Mutating a minibinder against a Kitasatospora DUF2267 protein

The target was a DUF2267 domain-containing protein from Kitasatospora, possibly just one domain of it. The binding effects and structures described here were all predicted, and none was measured.

Target sequence: MGVNTVDYPAFLASVRTAGGYEDNQGADQAVRTVLGVLGERLGAGSAENLAAQLPEPAAEYAVPEDDQQAAGWGIEEFLTRLADLGDTTVDEAAIDASAVLGTVAESIDGGELNAVLSRLPTGYADYFGHPELA

Starting 72-residue minibinder: MSEEEEREERKELAEAIKELVRNGMFRAGLRIYFKYNLSDDPEIGKEVVEFMAEALEERGGMSKEFFKSILQ

Predicted structure:
Amino acid sequence: MGVNTVDYPAFLASVRTAGGYEDNQGADQAVRTVLGVLGERLGAGSAENLAAQLPEPAAEYAVPEDDQQAAGWGIEEFLTRLADLGDTTVDEAAIDASAVLGTVAESIDGGELNAVLSRLPTGYADYFGHPELA
Amino acid sequence: MSEEEEREERKELAEAIKELVRNGMFRAGLRIYFKYNLSDDPEIGKEVVEFMAEALEERGGMSKEFFKSILQ
Repeated sequence: MGVNTVDYPAFLASVRTAGGYEDNQGADQAVRTVLGVLGERLGAGSAENLAAQLPEPAAEYAVPEDDQQAAGWGIEEFLTRLADLGDTTVDEAAIDASAVLGTVAESIDGGELNAVLSRLPTGYADYFGHPELA
Repeated sequence: MSEEEEREERKELAEAIKELVRNGMFRAGLRIYFKYNLSDDPEIGKEVVEFMAEALEERGGMSKEFFKSILQ
């Protein structure tokens, strides 16, 4: 499975296809929302490690604005926060999370994916497309 | 509004969702599905979910099974 991870148009096209977005603006908004909340979940240090493997602007979206420590959210609280921030339903947020996190998993090396998932409870791995890694 | 009128409105919404999806407006269709609680009608809701799942998979999006699992 070859995955192009080096530029944002390709990353965004993958997200757009996975989530069924009508245009790039909708896909980009989903990327910003999901990565922003993921970065807060992971905390600044872990978020910066992840961002180093993402193209701009996705890299910027993923890094919290301050030196924030990792939160403790499970997948249900994560999705609720996505829904609140994106002004959507939780079910719509689940589709957004799947589209964006699945693309992230395809875009970063396996070592970084394992590092990210090791910091997260089991329910997140499904949304990265890797239920076996939980 | 009578029960019969409510069900007819849900049928009309289902057809509107299908038309939006056929025209490439998948997320608009999805928003209507959730906003108007079509999942509360097990026959019409299931029909619409199957239609949306098939359309997304045909375009190269997520698998039908995963899409349906999210909506469960």

The target's site included a helix-to-loop stretch from T17 to E22, a loop and helix from D87 to A99, and a patch around D126 and Y127. It mixed acidic side chains with exposed backbone and nonpolar surface. The binder approached it mainly with helices 2 and 4. Each round started from the working design, meaning the best so far, and was compared with it.

Round 1 tried M25->D, which the model said left the interface about as strong as before. This binder loop residue lay against target E22 either way. Aspartate put like charges together, and binder F26 lost its backbone hydrogen bond to E22, with little apparent cost. M25 stayed.

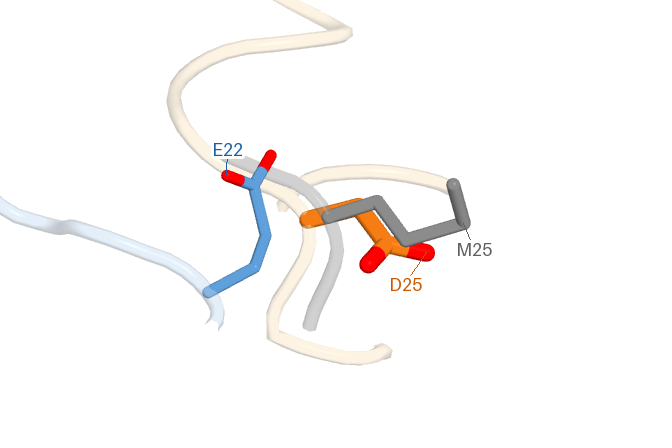
M25->D beside target E22, with the old side chain gray, the new one orange and target residues blue. Only one of the repeated predictions is pictured each time, with dashes for its possible hydrogen bonds; some don't hold up in repeat predictions, and the text doesn't count them.

In round 2, R27->T was evaluated for binding, and the prediction was unfavorable. From binder helix 2, arginine had lain along target G20, Y21 and E22, hydrogen-bonded to the G19 backbone and formed a salt bridge with D96. Its own backbone also bonded to E22. The variant could not be placed reliably, presumably because threonine lacks the reach and charge to span those partners. R27 was retained.

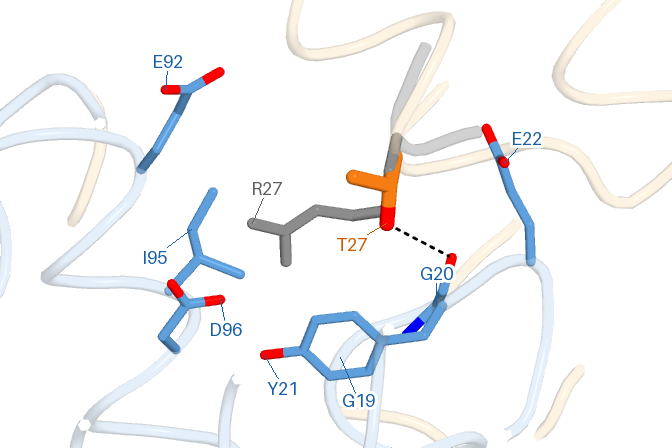
R27->T with target G19 to E22, E92, I95 and D96.

Round 3 made R59->N, and predicted affinity rose above the working design's. Both side chains, on binder helix 3, only grazed target T17, so the contacts don't explain the gain. N59 was carried forward.

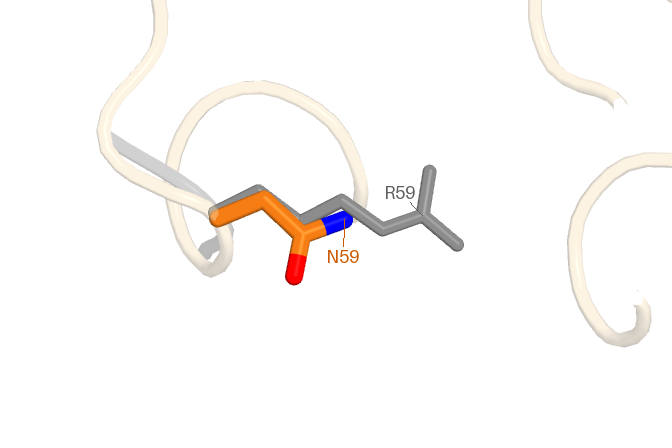
R59->N, with no target residue near enough to draw.

Round 4 brought F66->K, which seemed to leave modelled affinity far higher. The phenylalanine on binder helix 4, initially against target S98, was by now resting on D126. Lysine hydrogen-bonded to the D126 backbone, and binder L71 gained contact with target I95. A flexible, positive hydrogen-bond donor probably suited this polar, acidic edge better than an aromatic ring. K66 joined the working design.

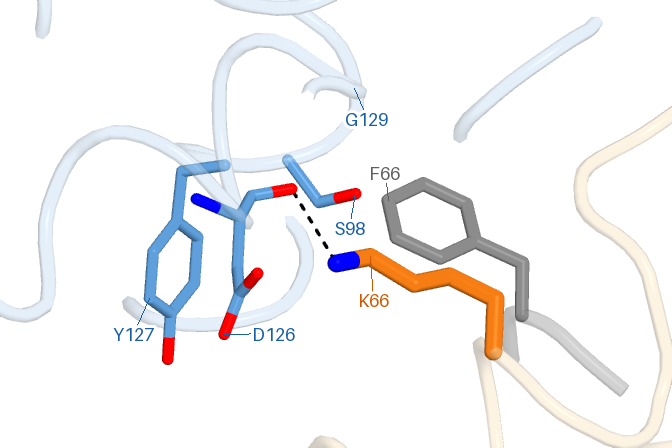
F66->K among target S98, D126, Y127 and G129.

With L56->Y in round 5, the binder was predicted to grip much worse. Leucine, on helix 3, had only skirted target T17 to G20. Tyrosine pressed against G19 and G20 and hydrogen-bonded to the G19 backbone, while binder R27 gained a bond to target Y21. However, binder M62 lost its backbone-to-backbone hydrogen bond with target A18, and binder L30 and F34 lost contact with target E92 and T89, respectively. The new local contacts apparently came at the expense of the wider fit, and L56 stayed.

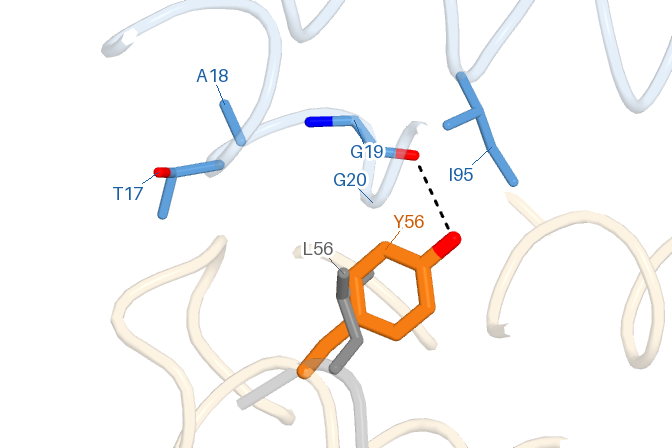
L56->Y near target T17 to G20 and I95.

If I had to sum up the prediction for round 6's L56->E, it'd be much worse. Glutamate stayed at the fringe of target T17 to G20, like leucine, yet the gain and losses elsewhere matched those with tyrosine. Bulk alone was therefore an unlikely explanation. Leucine, which was kept, may have helped position the binder's helix 3 and the following loop.

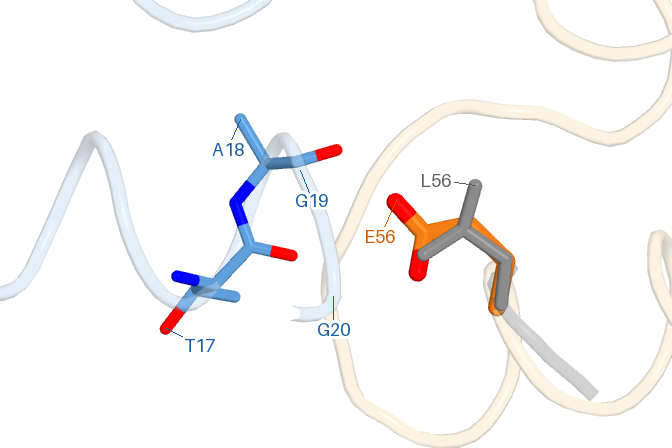
L56->E next to target T17 to G20.

Round 7 tested R27->E, and the model said it greatly weakened the interface. No trustworthy bound arrangement emerged. Glutamate's side chain could not donate arginine's hydrogen bond to target G19, and its charge would be expected to repel D96. The mutation was dropped.

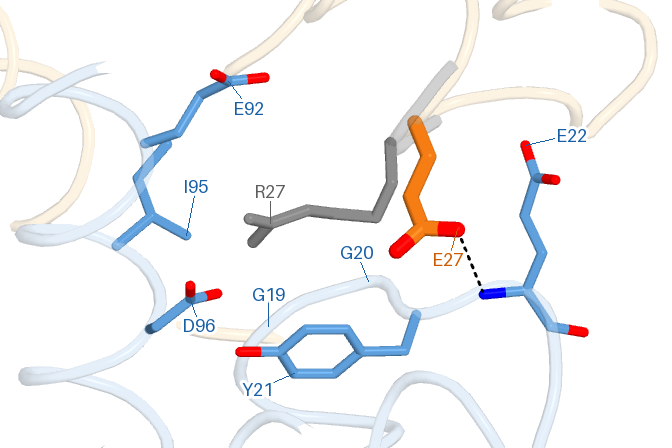
R27->E with target G19 to E22, E92, I95 and D96.

For round 8's G24->H + S69->R, the call on predicted binding was favorable. Binder loop position 24 remained only marginally in touch with target E22. On helix 4, serine had lacked a steady partner, whereas arginine formed a salt bridge with target D126. Binder R27 also gained a hydrogen bond to the target's E92 backbone, K66 bonded to S98, and I70 reached Y127. The salt bridge is a plausible contributor, but neither mutation was tested alone. Both were carried forward.

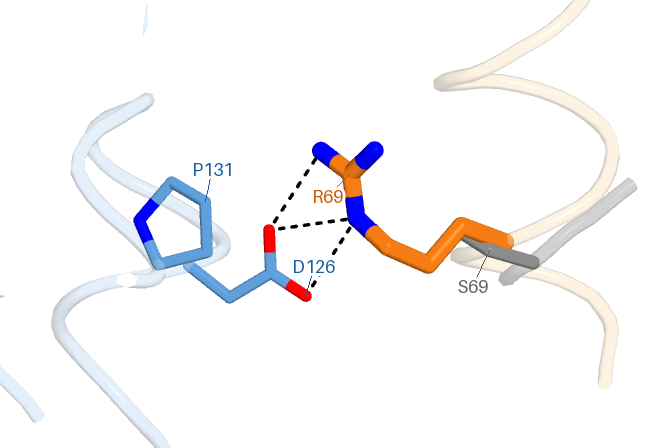
S69->R with target D126 and P131.

The round 9 variant, M62->F + L71->F, had a predicted affinity far below the working design's. At binder loop position 62, phenylalanine kept the backbone bond to target A18 but traded contact with I95 for A18, S98 and A99. At 71, on helix 4, the ring kept target I95 and lost D91. Binder F67 also left I95, and the R27 bond to E92 and K66 bond to S98 disappeared. Together the rings may have crowded the cluster around I95. Neither was kept.

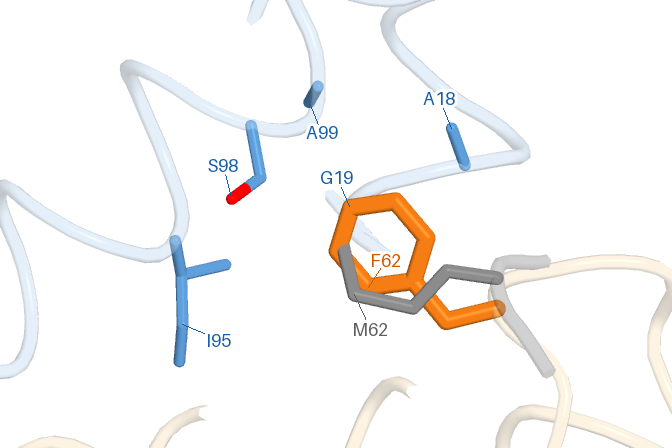
M62->F among target A18, G19, I95, S98 and A99.

In round 10, I70->Y appeared to lower modelled affinity. Both side chains, on binder helix 4, touched target A94, I95, S98 and Y127. Binder F34 gained contact with target E92, but R27 lost its bond to the E92 backbone and L71 came away from D91. The larger ring may have shifted the binder slightly, so I70 remained.

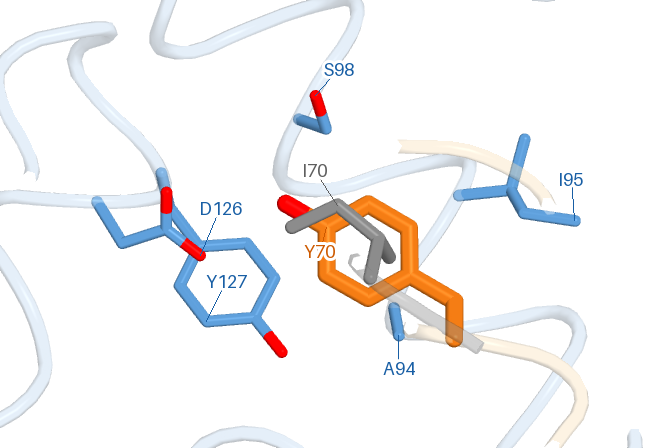
I70->Y against target A94, I95, S98, D126 and Y127.

With F26->Q + A28->Y in round 11, the binder's predicted grip was much worse. Both helix 2 positions kept their backbone bonds to target E22. Glutamine gave up phenylalanine's contact with G20, while tyrosine added contact with E22. Binder R27 gained a bond to target Y21, but I70 lost S98 and Y127. Glycine leaves backbone exposed for a flat ring to cover, so losing F26 may have mattered, though the pair cannot be separated. Both were discarded.

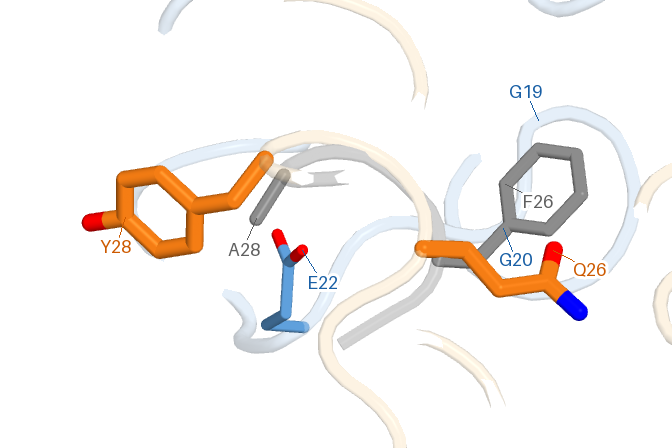
F26->Q + A28->Y beside target G19, G20 and E22.

Round 12 combined M25->I + R31->Q, and the short version of the forecast was far worse. Isoleucine touched target E22 as methionine had. On binder helix 2, glutamine still lay against target E92 but lost arginine's salt bridge to it and hydrogen bond to the D87 backbone. Also gone were the R27 bond to E92, the M62 contact with I95 and the L71 contact with D91. Given the earlier tolerance at 25, I suspect the lost arginine, although it was not isolated. Neither mutation was adopted.

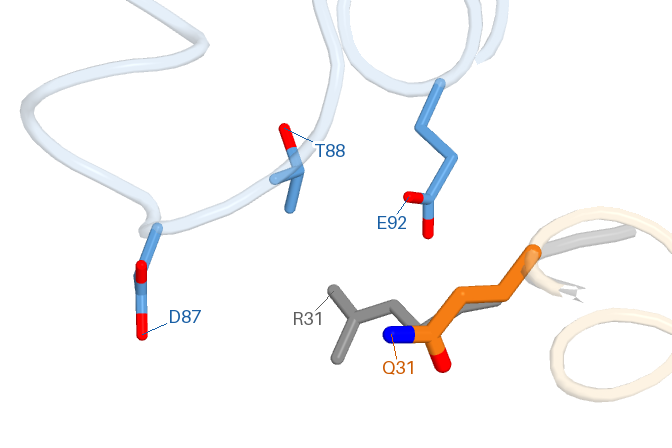
R31->Q near target D87, T88 and E92.

Round 13 tried F34->V, which the model said left interface strength roughly intact. Valine preserved this helix 2 position's contacts with target T89 and D91, suggesting that the full ring was unnecessary. With no clear gain, F34 stayed.

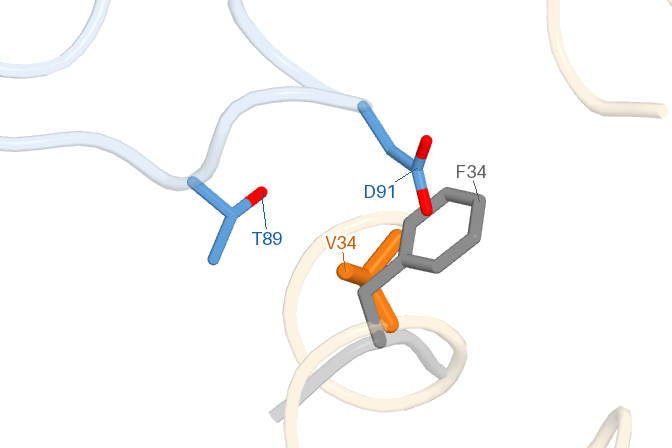
F34->V beside target T89 and D91.

Round 14's F26->L + L30->I drew a strongly unfavorable binding prediction. Leucine only brushed target G20 and E22, losing the backbone bond to E22. Isoleucine at 30 kept target I95 but lost E92. Binder R27 gained a bond to Y21 and contact with I95, while M62 and F67 lost I95 and I70 lost S98. Both replacements were nonpolar, so shape probably mattered at one or both of these helix 2 positions. The pair was dropped.

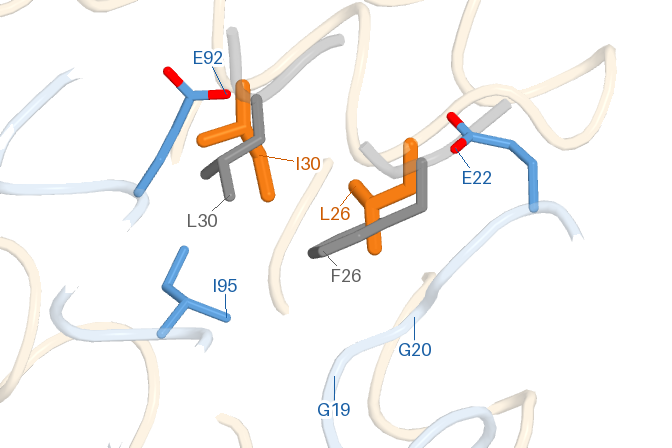
F26->L + L30->I with target G19, G20, E22, E92 and I95.

In round 15, the M25->W variant's predicted affinity stayed about level with the working design's. Tryptophan simply took over the contact with target E22, consistent with a permissive loop position. M25 was left in place.

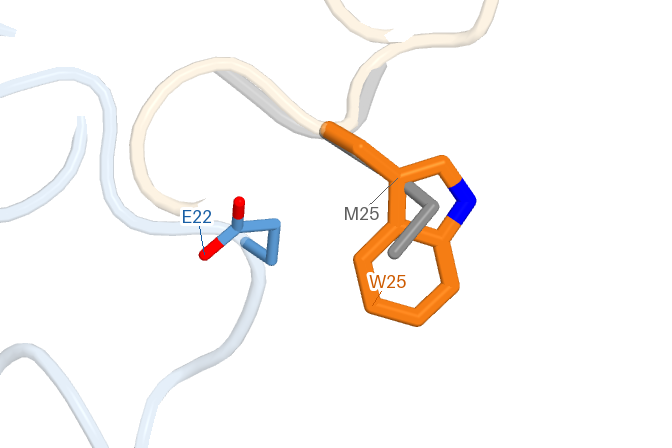
M25->W beside target E22.

Round 16 made L56->N, which seemed to leave modelled affinity far lower. Asparagine made only glancing contact with target T17, A18 and G20, and binder R27 lost its bond to the E92 backbone. As with tyrosine and glutamate, the backbone bond between binder M62 and target A18 vanished. That shared loss suggested a supporting role for leucine, which again stayed.

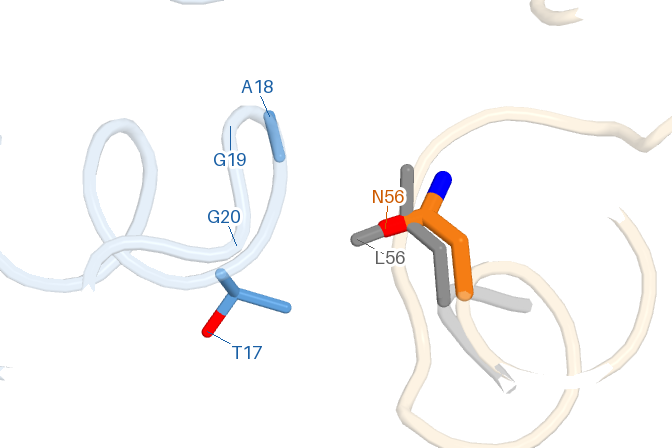
L56->N next to target T17 to G20.

With R27->M + G60->L in round 17, the binder was expected to grip much worse. The model could not settle on a dependable placement. Methionine is long but cannot supply arginine's salt bridge to target D96 or its side-chain hydrogen bonds. G60 had merely grazed target T17, though leucine might have strained that binder loop. The result resembled the other R27 replacements, but the blame cannot be divided. Neither was kept.

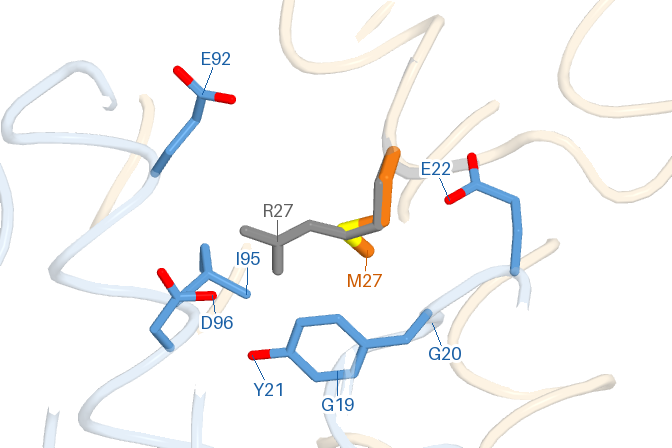
R27->M laid onto the earlier design's pose, with target G19 to E22, E92, I95 and D96.

The best design overall came from round 8 and carried G24->H + R59->N + F66->K + S69->R. It was predicted to bind far better than the start, with a confidently modelled interface.

Final sequence: MSEEEEREERKELAEAIKELVRNHMFRAGLRIYFKYNLSDDPEIGKEVVEFMAEALEENGGMSKEKFKRILQ

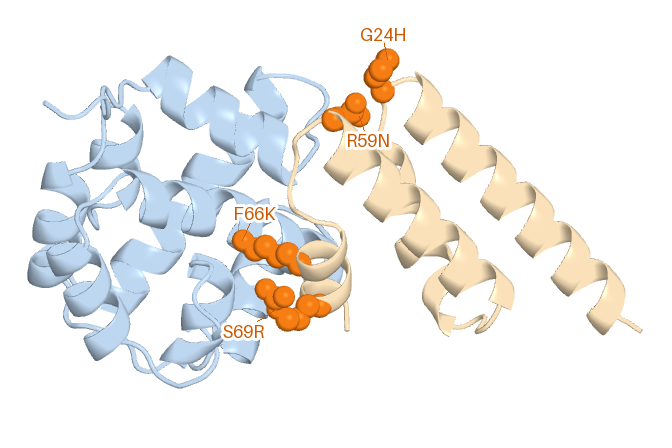
The final complex, with the target pale blue, the binder pale orange and side chains changed from the start as orange spheres.

For this target, the predictions favor positive hydrogen-bond donors around a closely fitted nonpolar center. On binder helix 2, they favor R27 bridging the target's G19 backbone and D96 and, less certainly, R31 reaching D87 and E92. On helix 4, they favor lysine at 66 near target S98 and D126, with R69 a plausible partner for D126. Binder L30, M62, F67, I70 and L71 covered target I95, while F26 covered G20, although the evidence for most of these was indirect or came from paired mutations. N59 was favored for unclear reasons, and positions 25 and 34 tolerated the single mutations tried. The predictions argue against replacing R27, adding rings around I95, or swapping L56 for a polar or charged residue, despite how little it touched the target.